The target is an antibiotic biosynthesis monooxygenase from Propionibacteriales.

Target sequence: MFVQVVRGVVADPAATFARLDDWLERLAPGAAGWLGTTAGVTADGELVSFVRFASAADARRSSDRVEQGLWWAGSVLLFTGDVVFDNYDDVELVGDGGADGAGTVEVLLGRTRRGRSAQELGARLAALTADPATGAIGGLLGHHDDGQFTHALWFCRSVSARAEPVLDPRSLRAGRLVGVDVRVLRLQSLWFGSPERAGRPA

Starting nanobody, numbered sequentially along the chain: EVQLVESGGGLVQAGGSLRLFCAASGFTISDNVMAWLRQAPGKRREWVALINKQGQTEYADSVKDRFTISRDNAKNTVSLQMNSLKPEDTAIYFCARIDETRKPLWGQGTQVTVSS

This is the structural model for those sequences.
Amino acid sequence: MFVQVVRGVVADPAATFARLDDWLERLAPGAAGWLGTTAGVTADGELVSFVRFASAADARRSSDRVEQGLWWAGSVLLFTGDVVFDNYDDVELVGDGGADGAGTVEVLLGRTRRGRSAQELGARLAALTADPATGAIGGLLGHHDDGQFTHALWFCRSVSARAEPVLDPRSLRAGRLVGVDVRVLRLQSLWFGSPERAGRPA
Amino acid sequence: EVQLVESGGGLVQAGGSLRLFCAASGFTISDNVMAWLRQAPGKRREWVALINKQGQTEYADSVKDRFTISRDNAKNTVSLQMNSLKPEDTAIYFCARIDETRKPLWGQGTQVTVSS
């Protein structure tokens, strides 16, 4: 499975979600291998989007469509600064990876320390959600050979808002598993798209 | 250094023509999605023309049949031929790399002014 993570500050989250609605209605029916998209905005206006494909080849094929390029050309103008892309070929799912029914999303991103493996990171992250009362309903972990990673968890909307994130980097740093630059993001405004929802009227 | 530099802008009378050029350094334009955008006074920046990696082109409705985007892979340049210019085409024109697998890159822009 392939995941593209797109991040950047947007001035107008509603306009950004309208662009995603347009993609879902017009382009998603032709996006072979697309498995779904989860997106949200932090309190300080950073969009984070997780675009899932069955393979990197499917993602490349979608990216090479003229209509995809047109859609992106209009959408890139909504960002007020830099846009960051992190692409992962090596992805592990929590549950089926879908986010339908989620009320909150937590994102952990950074780099493992040298000599630490994706398997060690995955096992440690899984331990953070071992208690079912945590309410994690899905997620993903993308990892590069150079140790760069992104982990996202979707929590069901019936779980009360927490003061502290479930993806707490302090225990991971204490175990010397991740670098000091690890960030936790909490997405407050959420958008979801899936092949089951593609082509439906708004 | 990765850079885009626009040239060829200027003052032209309505009905006239201009050709804009965009020189890329630090990357290969044929490996990327390249575009022209414009920003008229008091308006938001808008998309004008696009050429993808396969050489397929698309245009905004307002410029279709009047403007032509092309690239010269040997010179590593993108150009915009603008014919039948109208006062509404008055804007700063920007060359951009907008491939969604890479960080967007913009030039500084070149001014086009179309007088009636």
């Amino acid at each position: 499975m392939f995941v593209q993570v797109v991040r950047g500050v947007v001035a107008d989250p509603a306009a950004t979600f309208a662009r995603l609605d347009d993609w879902l209605e017009r382009l998603a029916p032709g996006a072979a291998g697309w498995l779904g998209t989860t997106a949200g905005v932090t309190a300080d206006g950073e969009l984070v989007s997780f675009v899932r494909f069955a393979s990197a080849a499917d993602a490349r094929r979608s990216s090479d469509r003229v209509e995809q390029g047109l859609w992106w050309a209009g959408s890139v103008l909504l960002f007020t600064g830099d846009v960051v892309f992190d692409n992962y070929d090596d992805v592990e799912l929590v549950g089926d990876g879908g986010a339908d029914g989620a009320g909150t999303v937590e994102v952990l991103l950074g780099r493992t320390r040298r000599g630490r493996s994706a398997q060690e990171l995955g096992a440690r992250l899984a331990a953070l959600t071992a208690d079912p009362a945590t309410g994690a309903i899905g997620g993903l972990l993308g990892h590069h050979d150079d140790g760069q990673f992104t982990h996202a968890l979707w929590f069901c909307r019936s779980v009360s808002a927490r003061a502290e994130p479930v993806l707490d980097p302090r225990s991971l740093r204490a175990g010397r598993l991740v670098g000091v630059d690890v960030r936790v993001l909490r997405l407050q405004s959420l958008w979801f798209g899936s092949p089951e929802r593609a082509g439906r009227p708004a | 250094e990765v850079q885009l530099v626009e040239s060829g802008g200027g003052l032209v009378q309505a009905g006239g023509s201009l050709r804009l050029f965009c020189a890329a350094s630090g990357f290969t334009i044929s490996d990327n999605v390249m575009a022209w955008l414009r920003q008229a006074p008091g308006k938001r920046r808008e998309w004008v023309a696009l050429i993808n990696k396969q050489g397929q082109t698309e245009y905004a409705d307002s410029v279709k049949d009047r403007f032509t985007i092309s690239r010269d892979n040997a010179k590593n340049t993108v150009s915009l031929q603008m014919n039948s210019l109208k006062p509404e085409d008055t804007a700063i024109y920007f060359c951009a790399r907008i491939d969604e697998t890479r960080k967007p890159l913009w030039g500084q822009g070149t001014q086009v002014t179309v007088s009636s």

All structures and binding effects described here are computed predictions, not measurements.

## Mutant 1: Asn52Asp

Asn52Asp, in the binder's CDR2, is predicted to bind far more weakly than the starting design. Asn52 only grazes the target's Asp64 and Val66, and the mutant cannot be placed reliably on the target. A new negative charge beside Asp64 may cause repulsion. Asn52 stays.

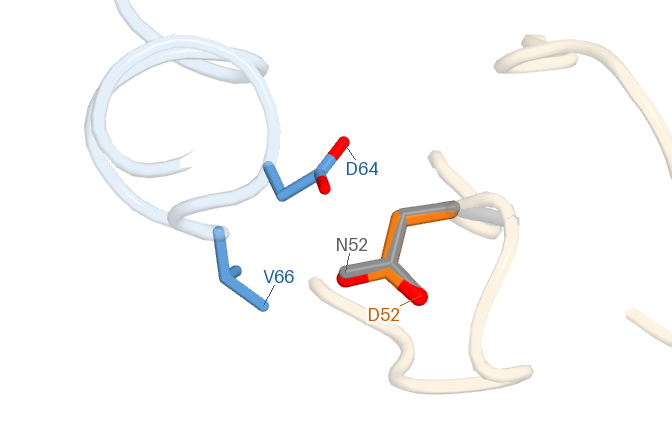
Asn52Asp overlaid on the earlier pose near Asp64 and Val66, with the old side chain gray, the new one orange and target residues blue. In every panel, a dashed line is a polar contact in that particular model; only those that persist from model to model count as bonds in the text.

## Mutant 2: Thr101Val

The CDR3 substitution Thr101Val is far inferior by the score. Thr101 lightly touches the target's Gln4, Ser63 and Phe85, while valine leaves the binding mode uncertain. Valine keeps threonine's shape but lacks its hydroxyl, which suggests that this site prefers a polar group. The starting design remains the best so far.

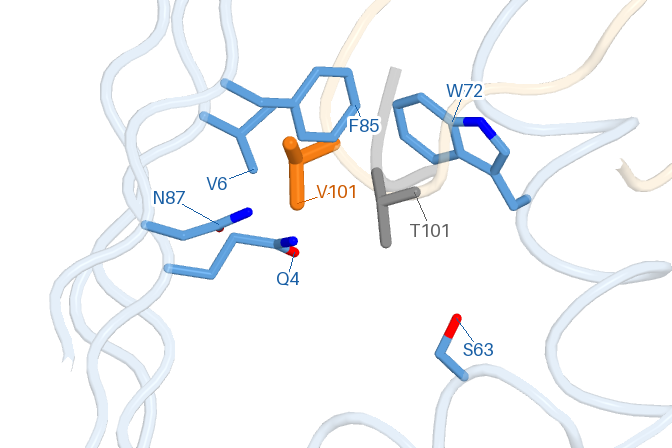
Thr101Val overlaid on the earlier pose, near target Gln4, Ser63 and Phe85.

## Mutant 3: Thr101Asp

With Thr101Asp, the binder is predicted to bind more tightly. Its light contacts shift from the target's Ser63 to Asn87, keeping Gln4 and Phe85. Elsewhere, the binder's Leu50 and Glu58 lose contact with Gly69 and Val66, respectively. These changes do not explain the gain, but Asp101 is carried forward.

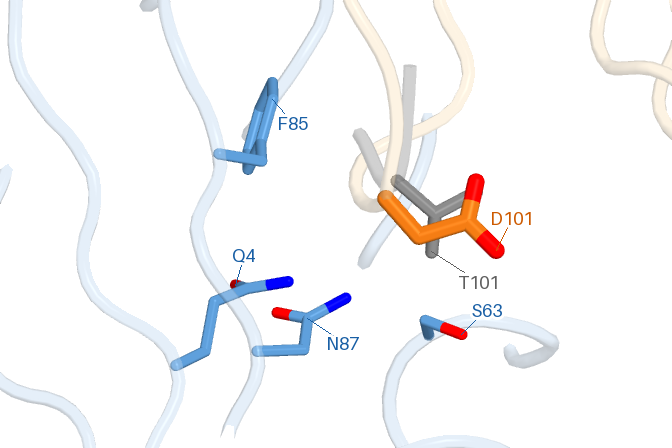
Thr101Asp with target Gln4, Ser63, Phe85 and Asn87.

## Mutant 4: Gln56Trp

Gln56Trp, in CDR2, is far inferior by the score to the best design so far. Gln56 rests against the target's Val66, but no dependable complex emerges with tryptophan. Although an indole could suit a nonpolar neighbor, it may be too bulky here. Gln56 is kept.

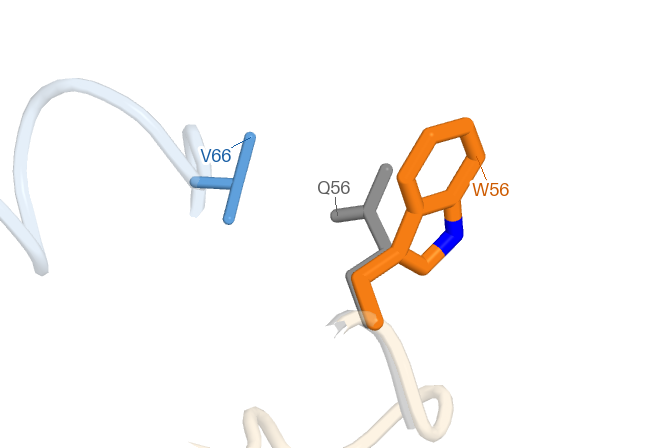
Gln56Trp overlaid on the earlier pose, beside target Val66.

## Mutant 5: Glu100Ser

Tighter binding is predicted for Glu100Ser in CDR3. Serine preserves glutamate's hydrogen bond to the target's Gln68 and its packing against Gln68 and Trp72, though a backbone hydrogen bond to Gln4 disappears. The binder's Lys103 loses its salt bridge with Asp82.

Meanwhile, CDR2 gains contacts: Asn52 hydrogen-bonds to the backbone of the target's Asp64, Lys53 lies against that residue, and Leu50 meets Gly69 again. A smaller, neutral side chain may let the binder settle closer to this helical surface. Ser100 joins Asp101 in the best design so far.

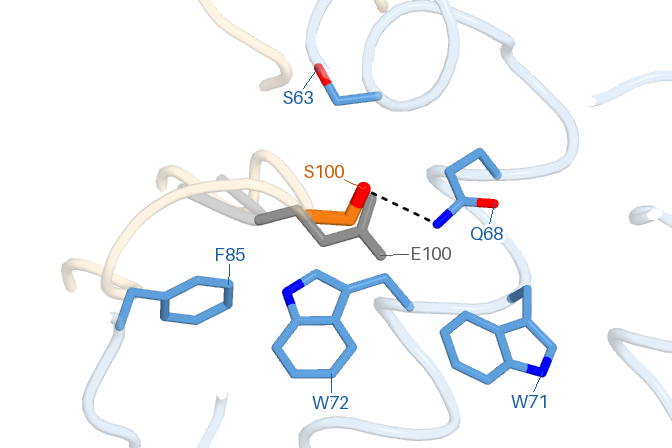
Glu100Ser with target Ser63, Gln68, Trp72 and Phe85.

## Mutant 6: Glu58Met

Glu58Met, in CDR2, leaves predicted binding essentially unchanged. Glutamate lies against the target's Leu70, whereas methionine lies against Val66. Trading one nonpolar neighbor for another seems to be an even exchange, and Glu58 is retained.

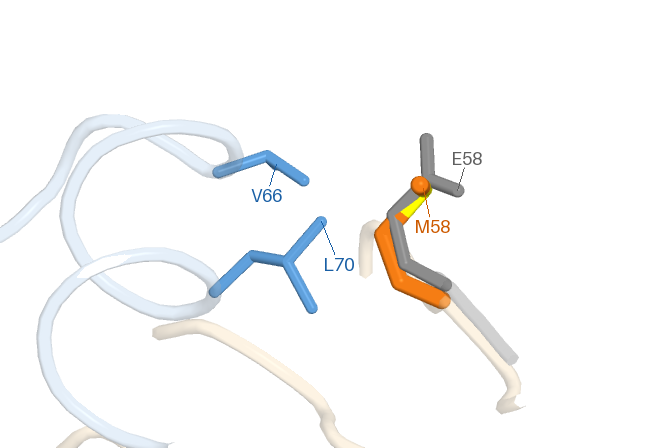
Glu58Met with target Val66 and Leu70.

## Mutant 7: Asn52Val

By the score, Asn52Val is about level with the best design so far. The hydrogen bond to the backbone of the target's Asp64 gives way to packing against Val66. Since either neutral residue serves, aspartate's earlier penalty plausibly comes from its charge. Asn52 stays.

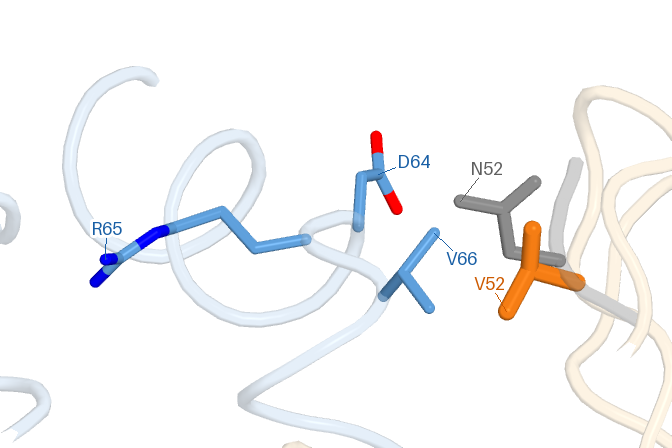
Asn52Val with target Asp64, Arg65 and Val66.

## Mutant 8: Ile98Ala

Ile98Ala, in CDR3, is predicted to bind much more weakly. Isoleucine sits against Ala73 on a target helix, while alanine only brushes Trp72. The larger hydrophobic side chain probably fills space that a methyl group leaves empty, so the substitution's cost may be lost packing. Ile98 remains.

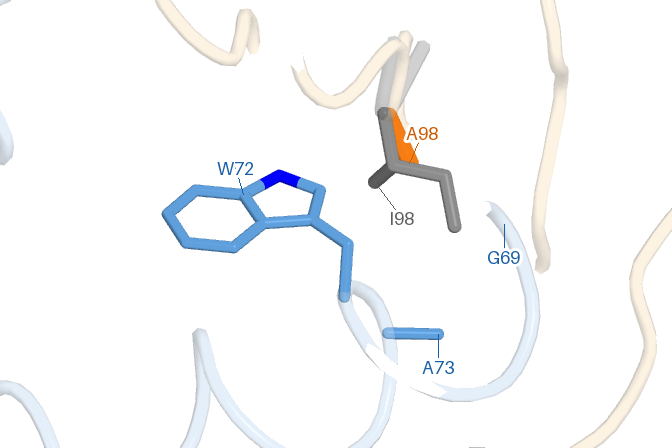
Ile98Ala with target Gly69, Trp72 and Ala73.

## Mutant 9: Arg102Asn

The CDR3 mutant Arg102Asn is far inferior by the score. Arg102 lies near the target's Arg60, so removing its positive charge might be expected to relieve repulsion. Instead, the modelled placement becomes unreliable. The contacts do not account for this, and Arg102 is kept.

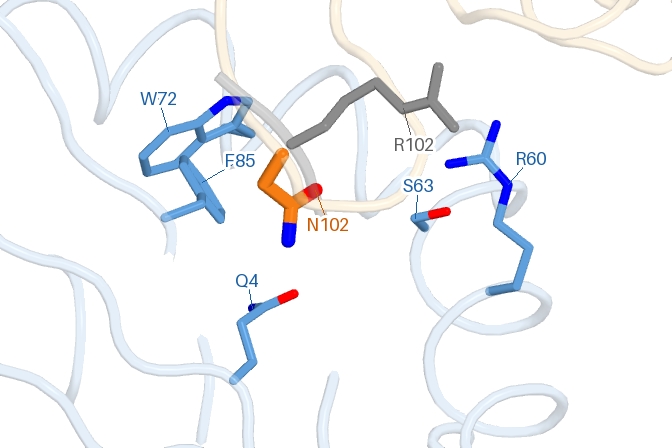
Arg102Asn overlaid on the earlier pose, near target Arg60, Trp72 and Phe85.

## Mutant 10: Arg102Gly

Much weaker binding is also predicted for Arg102Gly. Glycine removes the charge near the target's Arg60 along with the whole side chain, and again no clear binding mode emerges. Arginine may help support the shape of CDR3, though that is speculation. The best design so far is unchanged.

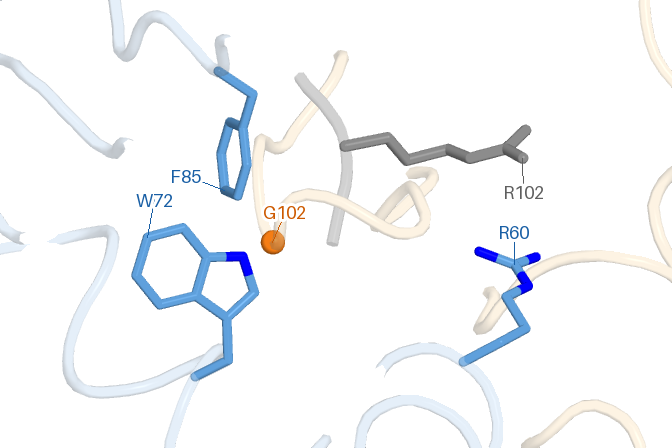
Arg102Gly overlaid on the earlier pose, near target Arg60, Trp72 and Phe85.

## Mutant 11: Ser100Trp

Ser100Trp proves far inferior by the score. Tryptophan still touches the target's Gln68 and Trp72, adds Gln4 and Ser63, and hydrogen-bonds to Ser63 instead of Gln68. The binder's Lys103 regains its salt bridge with Asp82, but Lys53 and Asp101 lose their packing against Asp64 and Ser63, respectively.

A large residue can thus add contacts of its own while apparently displacing others. Because serine also outperforms glutamate, this site seems to favor a small side chain. Ser100 stays.

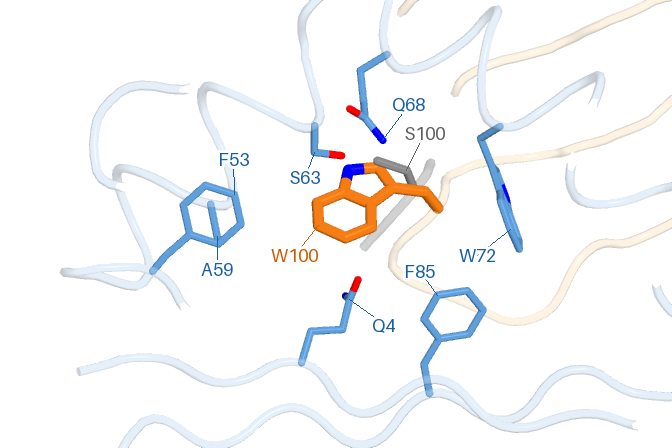
Ser100Trp with target Gln4, Ser63, Gln68, Trp72 and Phe85.

## Mutant 12: Asp101Glu

Asp101Glu is predicted to bind more weakly. In the best design so far, Asp101 now forms a salt bridge with the target's Arg60 and a hydrogen bond to Ser63. Glutamate loses both, keeping the packing against Ser63 and a backbone hydrogen bond to Asn87. Its extra methylene appears to misplace the charge, which ends up near the target's negative Asp64. Asp101 is retained.

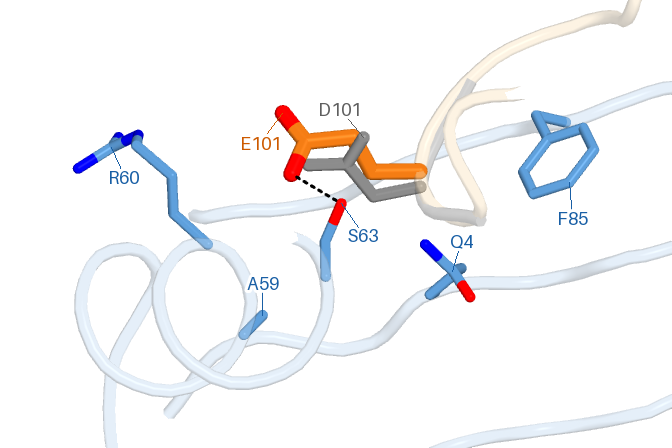
Asp101Glu with target Gln4, Arg60, Ser63 and Phe85.

## Mutant 13: Asp101Thr

Restoring the starting residue with Asp101Thr gives a mutant that is far inferior by the score. Threonine keeps only the backbone hydrogen bond to the target's Asn87, losing the interactions with Arg60 and Ser63. The binder's Ser100 also stops resting against Gln68. Polarity alone seems insufficient here, and Asp101 remains.

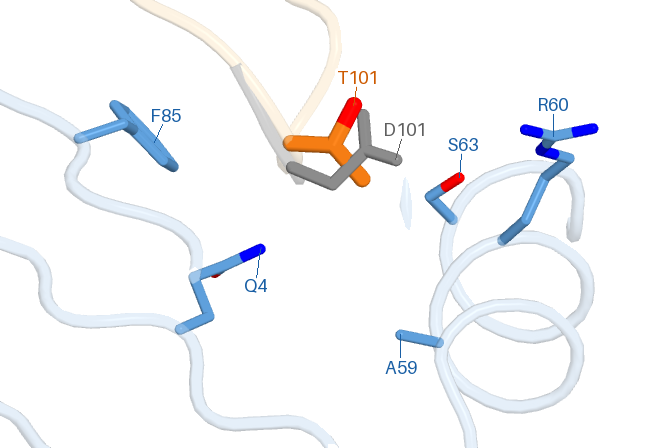
Asp101Thr with target Gln4, Arg60, Ser63 and Phe85.

## Mutant 14: Arg102Pro

With Arg102Pro, predicted binding is far weaker. The like-charge pairing with the target's Arg60 is removed, but the complex cannot be modelled with confidence. Proline could distort the loop, yet asparagine and glycine fare poorly too, which points to something arginine itself supplies. Arg102 stays.

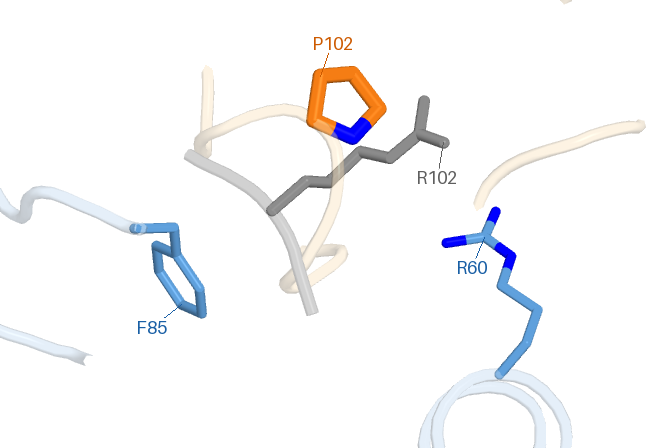
Arg102Pro overlaid on the earlier pose, near target Arg60 and Phe85.

## Mutant 15: Asp31Ser

Asp31Ser, in CDR1, is inferior by the score. Aspartate only skims the target's Arg60, whereas serine makes a backbone hydrogen bond to it. However, the binder's Leu50 loses contact with Gly69, and Asn52 loses its hydrogen bond to Asp64. Those losses, or the removal of a negative charge near Arg60, may outweigh the new bond. Asp31 is kept.

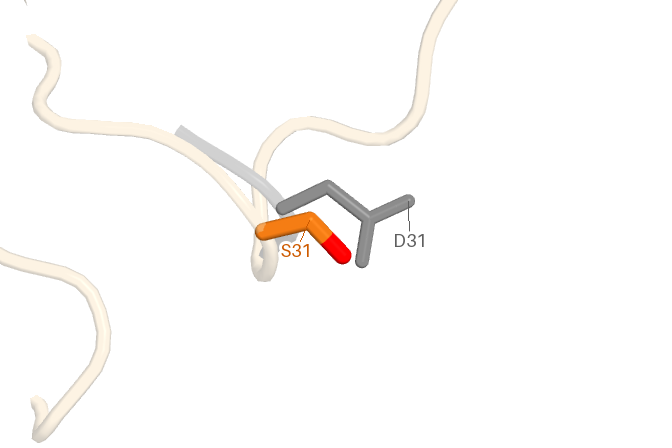
Asp31Ser, with no target residue close enough to be drawn.

## Mutant 16: Gln54Tyr

The CDR2 substitution Gln54Tyr is superior by the score. Glutamine hardly reaches the target's Asp64, while tyrosine lies against it, probably because its ring offers a broader surface. The binder's Ser100 also gains a backbone hydrogen bond to Ser63, although Leu50 loses contact with Gly69. The best design so far now carries Tyr54, Ser100 and Asp101.

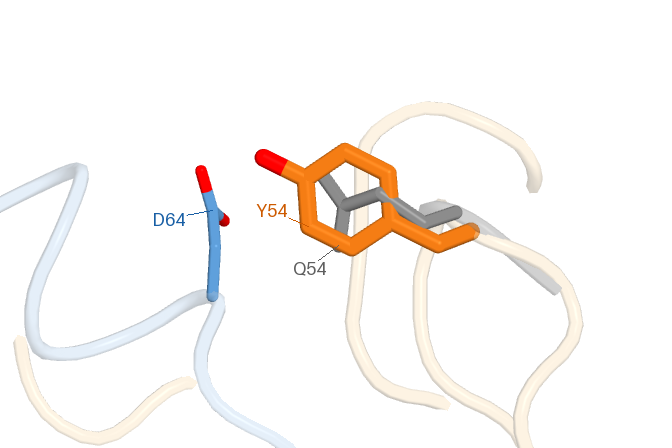
Gln54Tyr beside target Asp64.

## Mutant 17: Tyr54Trp

Weaker binding is predicted for Tyr54Trp. Both rings rest against the target's Asp64, and the binder's Leu50 even recovers its contact with Gly69, so the contacts leave the decline unexplained. Tyrosine's size or hydroxyl may better suit this polar spot. Tyr54 remains.

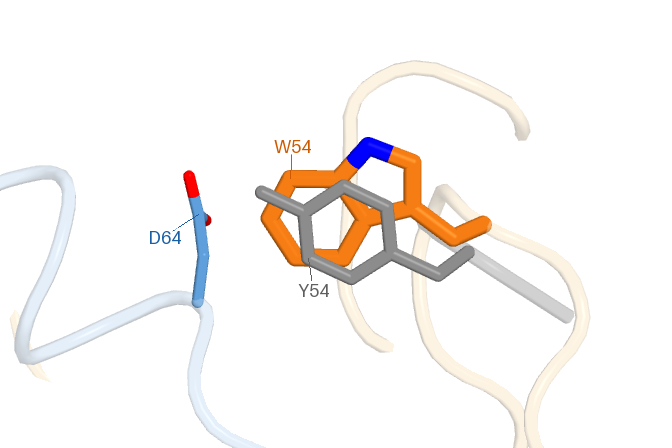
Tyr54Trp beside target Asp64.

## Mutant 18: Asp101Asn

Asp101Asn is predicted to bind far more weakly. Asparagine preserves the interactions with the target's Ser63 and Asn87 but loses the salt bridge with Arg60. The binder's Asp99 loses its own salt bridge to Arg60, Arg102 no longer lies near that residue, and Ser100 loses its backbone hydrogen bond to Ser63. Leu50 regains Gly69.

Because asparagine is so close to aspartate in shape, the negative charge is probably what matters, perhaps by holding Arg60 against CDR3. Asp101 stays.

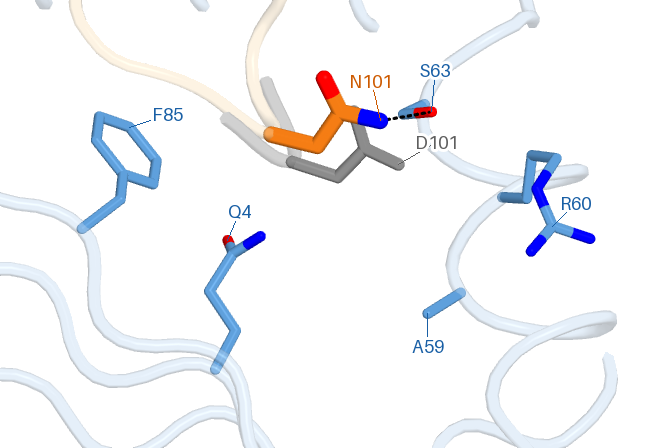
Asp101Asn with target Gln4, Arg60, Ser63 and Phe85.

## The final design

The best design overall is mutant 16, combining Gln54Tyr, Glu100Ser and Thr101Asp. It is predicted to bind far more tightly than the starting nanobody, and its interface is modelled with confidence.

Final sequence: EVQLVESGGGLVQAGGSLRLFCAASGFTISDNVMAWLRQAPGKRREWVALINKYGQTEYADSVKDRFTISRDNAKNTVSLQMNSLKPEDTAIYFCARIDSDRKPLWGQGTQVTVSS

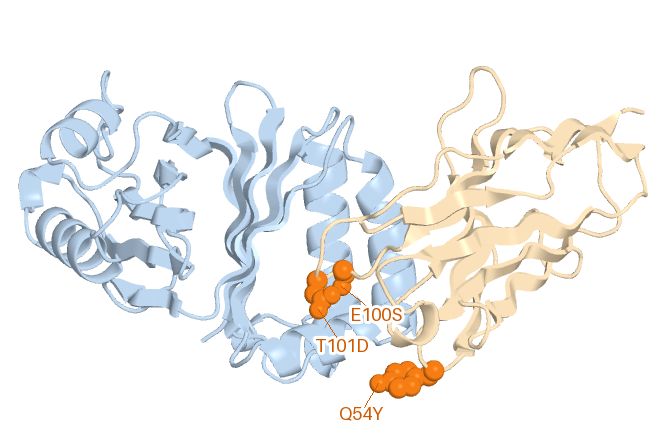
The final complex, with the target pale blue, the binder pale orange and side chains that differ from the start shown as orange spheres.

## What this target wants from a binder

In CDR3, the predictions favor a short, negatively charged side chain at 101, which joins Asp99 in pairing with the target's Arg60. They prefer a small polar residue at 100, against the target's Gln68 and Trp72, and a substantial hydrophobic one at 98, against Ala73. Arginine is favored at 102 despite the nearby positive charge.

In CDR2, the models favor tyrosine at 54 and a neutral residue at 52, flanking Lys53, which forms a salt bridge with the target's Asp64. Position 58 accepts glutamate or methionine. The binder's Leu37, Arg45, Trp47, Leu50, Pro104 and Trp106 cover a nonpolar target surface that includes Leu70, Ala73, Val76 and Leu77, although their importance is untested.

The predictions argue against aspartate at 52, tryptophan at 54, 56 or 100, alanine at 98, serine at 31, and a neutral or longer side chain at 101. Overall, they favor well-placed charge and a close fit over added bulk.